# Substitutions in a minibinder against a Diaphorobacter FHA domain-containing protein

The target was an FHA domain-containing protein from Diaphorobacter.

Target sequence: MDGKQAMQPFELVIEPLDGGVVRETWIDEGLVTFGRAPDNQVVLDDRTISGRHGVLRARANVLVVEDCDSTNGVRVNGERVFRKTLFSGDVIKIGTHNIHVRVGSRNPRGFL

Starting binder sequence: QEFILIKEKGGVLELKSKDGITLYATFVKKLKDGSDIVRFWFGDKNFPFSILIKVKNAKNNIKELEKAAEIAYKEFKKILKNQ

The two are predicted to dock like this:
Amino acid sequence: MDGKQAMQPFELVIEPLDGGVVRETWIDEGLVTFGRAPDNQVVLDDRTISGRHGVLRARANVLVVEDCDSTNGVRVNGERVFRKTLFSGDVIKIGTHNIHVRVGSRNPRGFL
Amino acid sequence: QEFILIKEKGGVLELKSKDGITLYATFVKKLKDGSDIVRFWFGDKNFPFSILIKVKNAKNNIKELEKAAEIAYKEFKKILKNQ
Repeated sequence: MDGKQAMQPFELVIEPLDGGVVRETWIDEGLVTFGRAPDNQVVLDDRTISGRHGVLRARANVLVVEDCDSTNGVRVNGERVFRKTLFSGDVIKIGTHNIHVRVGSRNPRGFL
Repeated sequence: QEFILIKEKGGVLELKSKDGITLYATFVKKLKDGSDIVRFWFGDKNFPFSILIKVKNAKNNIKELEKAAEIAYKEFKKILKNQ
């Protein structure tokens, strides 16, 4: 059991609204870029999504989403935002994708 | 790629292709229609992605579980291509 990190990872569940394959990833510290361009950490294959659409920033157990001047914006729980602190249960909508934010006792990295 | 379930340990399933690719899987939940949501991932800590696949009665349908692993691997290859 590895309990050395004080930080709890944020689980990101990436759900395409068209019923496509659900992806999951994790962040505990640093940046996760999202957008249509292939060099994003989370690539969203959607014509309504800007190439560099936004970023998720994790630091000191705080997760913030930031809109990188995207054409169609970032919504959190239905509200269009430029920058917003995120909590477990929040849903980020970007084009035809939802990203569900979770923080829980189960850590999938414990199986790696 | 064809994946074969080779063992289960501590609730984690290990599936391996003939090319030596290993995927891990665990059951997440059972849906009302009897299907299972199964999570698949690599054992590579530098690849922090998993894929959720709906598999009909996965515990009793090893062939369906193995087919789901192939689907998950195809999706992982798409993620790797874009990284």

Nothing here was measured: every structure and every effect on binding is a computed prediction.

## Mutant 1: V12I and F49R

For V12I with F49R, the model expected binding to fall relative to the starting design, which remained the current lead. The substitutions enlarged a branched side chain in the binder's strand 2 and replaced an aromatic ring with a positive charge in strand 5. Neither design could be placed reliably on the target, so contacts could not explain the drop.

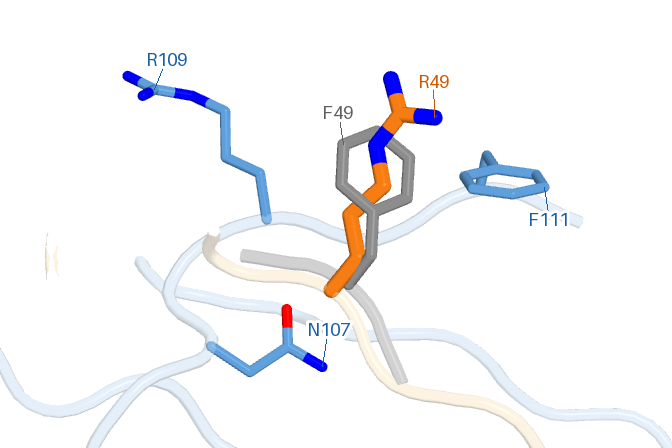
F49R near target Asn107, Arg109 and Phe111, with the old binder laid onto the new pose, the old side chain gray, the new one orange and target residues blue. Each close-up shows one of several predicted models, with close polar atoms joined by dashes; only those that persist from model to model count as bonds in the text.

## Mutant 2: V12W, T26Q and R39N

The predicted grip of the V12W, T26Q and R39N mutant on the target loosened. Binder strand 2 received a bulky ring, strand 3 a longer polar side chain, and strand 4 a neutral amide in place of a positive charge. The binding geometry remained uncertain, leaving the cause unknown, and the starting design was kept.

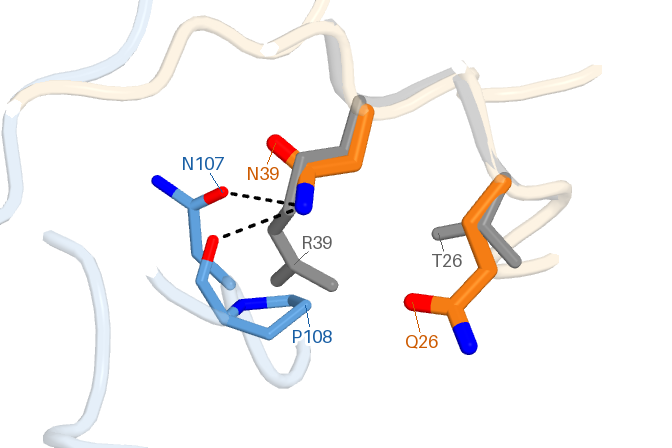
R39N and T26Q near target Asn107 and Pro108, with the old binder superimposed on the new pose.

## Mutant 3: D44W, F49N and L52V

As a result of D44W, F49N and L52V, computed affinity toward the target was lost. An acidic loop residue of the binder became aromatic, while strand 5 gave up hydrophobic bulk at two positions. That may have left the strand less surface to bury, but no dependable complex supported the idea. The substitutions were dropped.

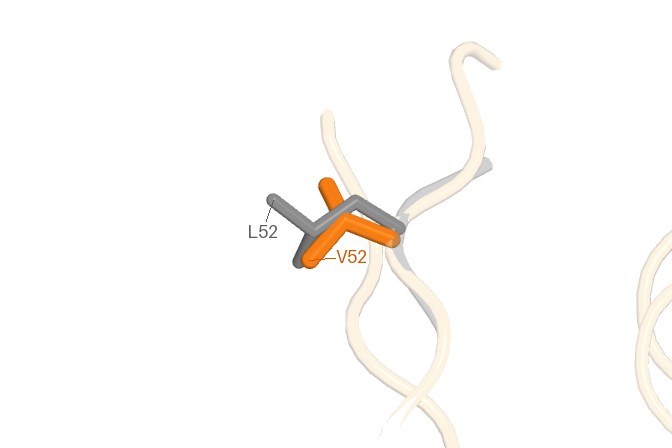
L52V, with the old binder laid onto the new pose and no target residue near enough to draw.

## Mutant 4: R39Y, G43V and P48F

In summary, R39Y, G43V and P48F were a predicted setback. Tyrosine replaced a charge in binder strand 4, and hydrophobic side chains replaced a loop glycine and proline, residues that often shape turns. With the binder's placement still unresolved, no contact could be blamed. The starting design stayed the current lead.

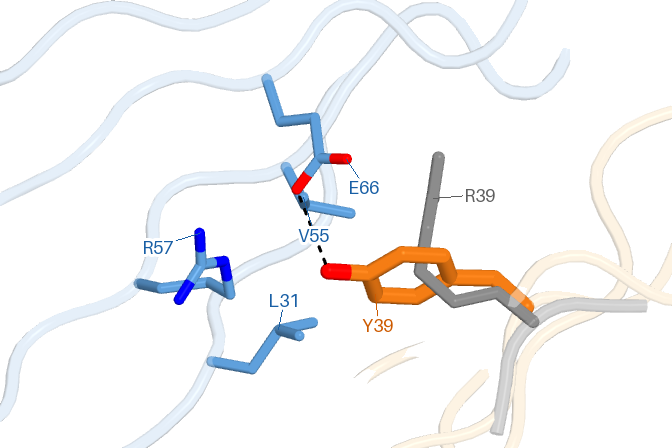
R39Y near target Leu31, Val55, Arg57 and Glu66, with the old binder overlaid on the new pose.

## Mutant 5: F49W, S50A and A58P

The combination of F49W, S50A and A58P was worth a look, because it greatly improved predicted binding. The binder now adopted a well-defined pose, with strand 5 against the target. Its Trp49 nestled among target Ile14, Arg23, Thr25 and Gln41. Its Ala50 rested against target Trp26 and formed a backbone-to-backbone hydrogen bond with target Glu24, as paired strands do. Binder Pro58, in a loop, made no lasting contact.

Tryptophan's broad ring plausibly suited a patch built from isoleucine and the carbon-rich parts of polar side chains, while alanine offered a small nonpolar surface to the target's indole. Because the substitutions arrived together, none could take sole credit. All three were carried into the new current lead.

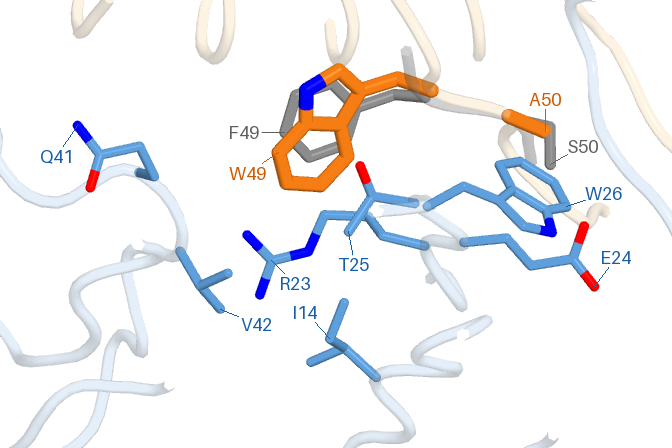
F49W and S50A with target Ile14, Arg23, Glu24, Thr25, Trp26, Gln41 and Val42.

## Mutant 6: F27I and G43E

For F27I with G43E, the model expected binding to rise, and this mutant became the current lead. Neither binder position, 27 in strand 3 or 43 in a loop, touched the target consistently before or after. Contacts therefore did not explain the gain, although an effect on the binder's own packing or loop flexibility was possible.

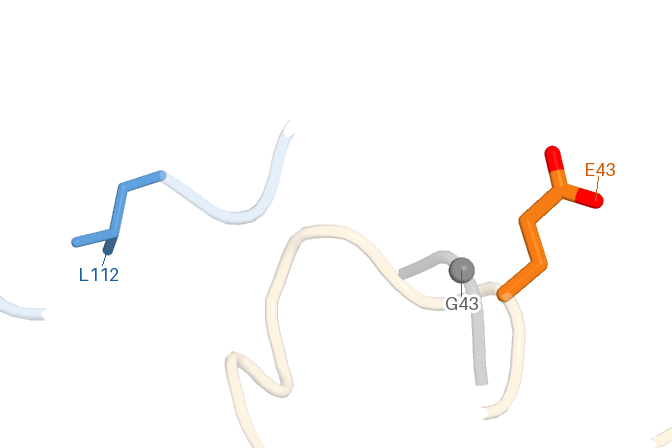
G43E with target Leu112.

## Mutant 7: L52I and E75A

The modelled grip of the L52I and E75A mutant loosened sharply. In binder strand 5, Ile52 kept leucine's backbone hydrogen bond with target Val22 and its packing against target Val22 and Glu24. In binder helix 1, Glu75 had leaned on target Val21, which Ala75 only grazed.

Glutamate's methylene groups can cover a hydrophobic neighbor, so shortening it may have exposed the valine. Isoleucine's branch near the backbone might also have fitted less well. The effects could not be separated, and neither substitution was kept.

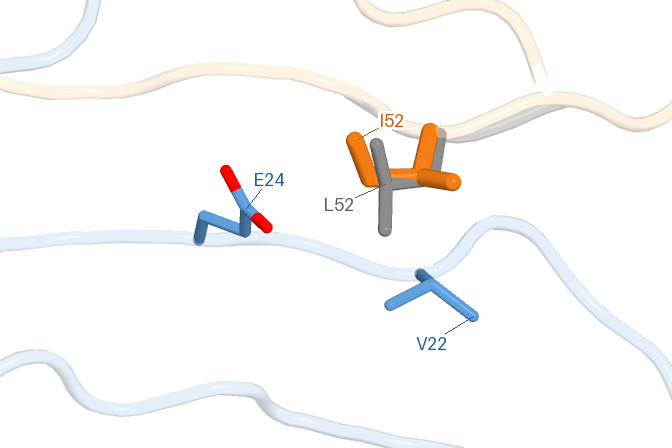
L52I with target Val22 and Glu24.

## Mutant 8: D44W, L52V and I71L

As a result of D44W, L52V and I71L, predicted affinity was lost. Binder Val52 preserved the contacts with target Val22 and Glu24, and Leu71 in helix 1 met target Val21 more fully than isoleucine had. Binder Trp44, however, lost the faint contact that aspartate had made with target Phe111.

Elsewhere, binder Ile79 came away from target Arg23, and binder Arg39 lay near target Arg106. Lost packing and repulsion between these positive charges may have outweighed the local gain. The current lead was unchanged.

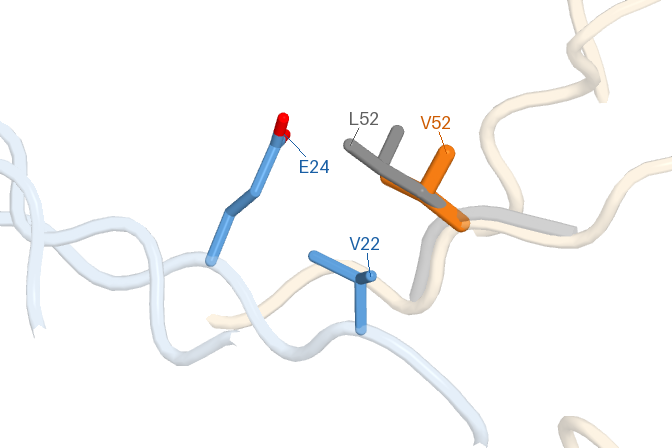
L52V with target Val22 and Glu24.

## Mutant 9: I51L and Q83E

In summary, I51L with Q83E was a large predicted setback. Binder Leu51 in strand 5 lay against target Val21 and Arg23, just as isoleucine had. At the binder's C-terminus, Glu83 lost only a glancing contact with target Gln41.

These small differences did not account for so large a fall. Leucine's weaker preference for strands, or the added negative charge, might have contributed. Both substitutions were discarded.

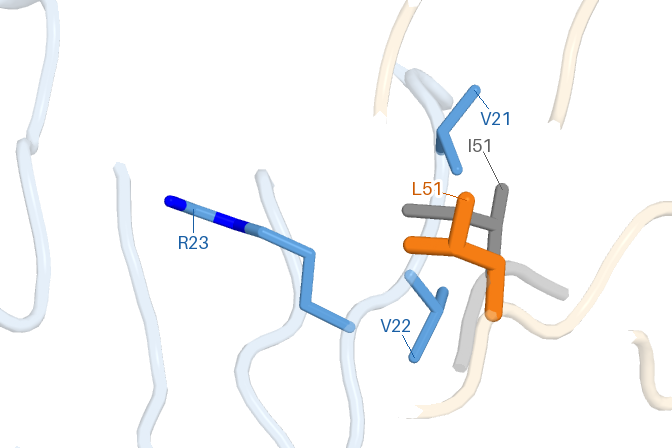
I51L with target Val21, Val22 and Arg23.

## Mutant 10: E43P, P48N and F76L

The set of E43P, P48N and F76L deserved a look, because it improved computed binding. Binder Pro48 had made a backbone hydrogen bond to target Thr25 and packed against target Phe111 and Leu112. Asn48 kept the bond, gave up the packing and added a hydrogen bond to the backbone of target Trp26. Binder Pro43 brushed target Leu112, while position 76 in helix 1 still had no stable target contact.

Binder Tyr24 and Lys45 also settled against target Leu112, and binder Arg39 against target Trp26, whereas binder Asn82 left target Pro38 and Val43. The asparagine amide may have secured the end of the strand pairing while proline stiffened the loop, but neither was tested alone. All three substitutions entered the current lead.

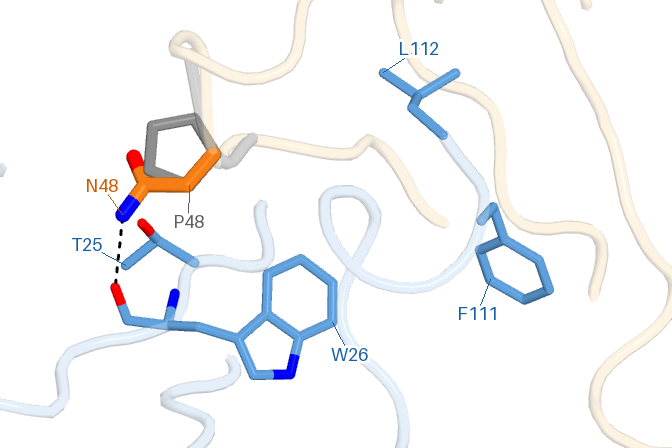
P48N with target Thr25, Trp26, Phe111 and Leu112.

## Mutant 11: A50S and L52E

For A50S with L52E, the model expected binding to fall steeply. In the current lead, binder Ala50 and Leu52 paired with the backbones of target Glu24 and Val22, respectively; the mutant had no reliable pose at all.

Glutamate at binder position 52 would have put a negative charge beside target Glu24 and the nonpolar Val22, and serine would have offered target Trp26 a more polar neighbor. Either could have upset the pairing, and neither was kept.

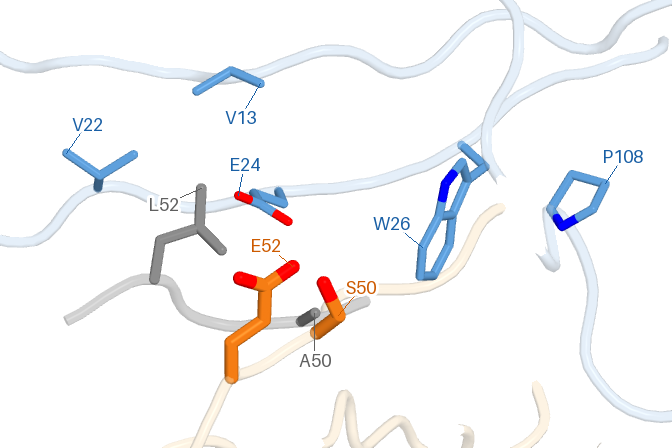
A50S and L52E with target Val13, Val22, Glu24, Trp26 and Pro108.

## Mutant 12: W41S, P43A and E75Q

The predicted grip of the W41S, P43A and E75Q mutant loosened greatly. Binder Trp41 in strand 4 had covered target Pro108 and Phe111, whereas Ser41 scarcely reached Phe111. Binder Ala43 lost the light touch on target Leu112, and binder Gln75 still met target Val21.

Binder Tyr24 gained contact with target Phe111, but target Trp26 lost binder Arg39 and Ala50, and target Leu112 lost binder Lys45. Removing the large ring plausibly unsettled this whole region, though the other substitutions may have shared in that. The current lead stood.

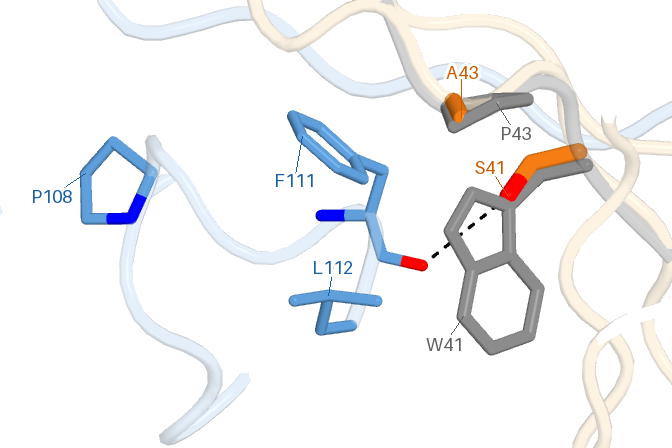
W41S and P43A with target Pro108, Phe111 and Leu112.

## Mutant 13: W41R, W49V and A50S

As a result of W41R, W49V and A50S, much computed affinity was lost, and the binder's placement became uncertain. Binder Trp41 had lain on target Pro108 and Phe111, and binder Trp49 had spanned target Ile14, Arg23, Thr25, Gln41 and Val42. A flexible, charged arginine and a small valine probably could not replace those rigid surfaces, and serine again displaced alanine beside target Trp26. The mutant was set aside.

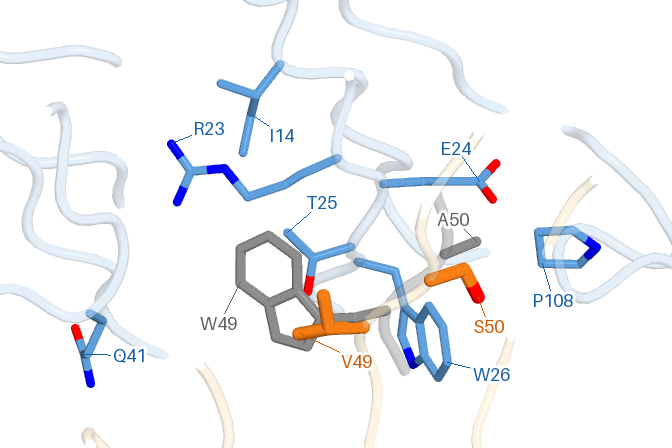
W49V and A50S with target Ile14, Arg23, Glu24, Thr25, Trp26, Gln41 and Pro108.

## Mutant 14: A50L and E75Q

In summary, A50L with E75Q was a major setback for predicted binding. Binder Leu50 retained the backbone bond with target Glu24 but packed against target Glu24 and Pro108 instead of Trp26. Binder Gln75 stayed on target Val21.

Nearby, binder Trp49 traded target Gln41 for Glu24, and binder Arg39 and Lys45 lost their packing with target Trp26 and Leu112, respectively. Leucine seemed too bulky to fit without shifting its neighbors, although a cost from E75Q could not be excluded. The current lead was retained.

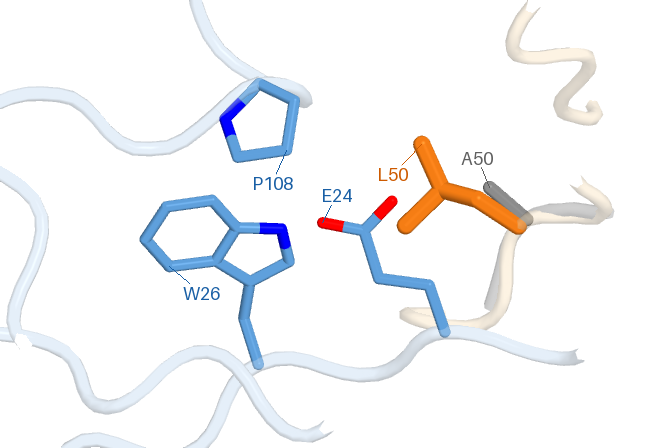
A50L with target Glu24, Trp26 and Pro108.

## Mutant 15: P43H, A50L and L52D

The combination of P43H, A50L and L52D was worth a look, because it severely impaired modelled binding. No trustworthy pose remained. Histidine replaced the binder proline that had skimmed target Leu112, leucine again added bulk near target Trp26, and aspartate replaced the leucine lying over target Val22 and Glu24. Crowding and charge repulsion were reasonable suspects, but could not be told apart. Nothing was carried forward.

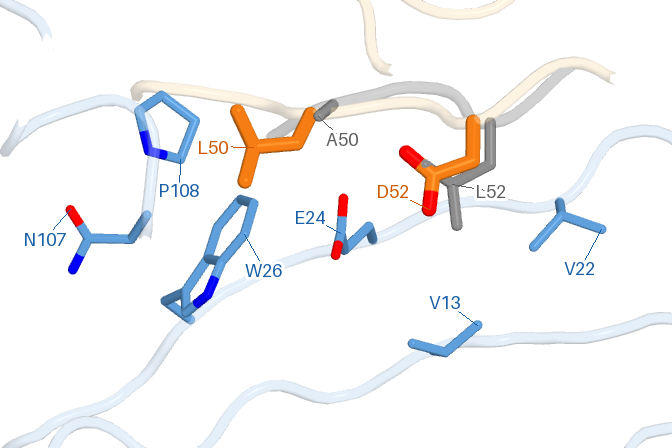
A50L and L52D with target Val13, Val22, Glu24, Trp26, Asn107 and Pro108, the mutant laid onto the earlier design's pose.

## Mutant 16: F42H and A50R

For F42H with A50R, the model expected binding to fall. Binder loop position 42 had no persistent target contact with either side chain. Binder Arg50 kept the backbone bond to target Glu24 and the contact with target Trp26, and added packing against Glu24. Binder Asn48 also gained a hydrogen bond to target Thr25.

Yet the shifts seen in mutant 14 recurred: binder Trp49 exchanged target Gln41 for Glu24, binder Arg39 left target Trp26, and binder Lys45 left target Leu112. The repetition suggested that a large residue at binder position 50 disturbed its surroundings. Neither substitution was adopted.

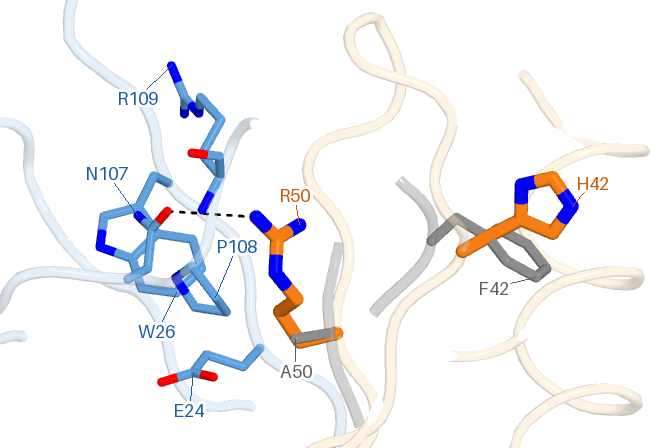
A50R and F42H with target Glu24, Trp26, Asn107, Pro108 and Arg109.

## What the target wanted from a binder

The best design was mutant 10, predicted to bind far better than the start and modelled with a confident interface. It carried F27I, G43P (by way of glutamate), P48N, F49W, S50A, A58P and F76L.

Final binder sequence: QEFILIKEKGGVLELKSKDGITLYATIVKKLKDGSDIVRFWFPDKNFNWAILIKVKNPKNNIKELEKAAEIAYKELKKILKNQ

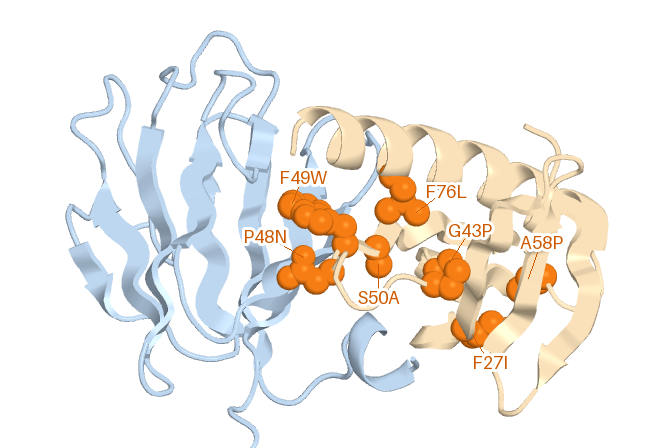
The whole final complex, with the target pale blue, the binder pale orange and side chains that differ from the start as orange spheres.

The predictions favored a binder strand paired with the target's backbone at Val22 and Glu24. Along it, they favored a large aromatic at binder position 49, a small alanine at 50 against target Trp26, isoleucine at 51 against target Val21 and Arg23, and leucine at 52. Just before the strand, binder Asn48 supplied hydrogen bonds to target Thr25 and Trp26.

On one flank, the favored design covered the target's C-terminal residues: binder Trp41 on Pro108 and Phe111, binder Val12 on Phe111, and binder Tyr24 and Lys45 on Leu112. The binder's positive Arg39 formed salt bridges with target Glu11 and Glu24. On the other flank, binder Glu75 and Ile79 were long enough to reach from the helix to target Val21 and Arg23, respectively.

The predictions disfavored mutants that replaced either interface tryptophan, put serine or a bulky residue at binder position 50, put leucine at 51, put an acid, valine or isoleucine at 52, or changed Glu75 to alanine or glutamine. Every mutant combined substitutions, so these preferences for individual positions remained inferences.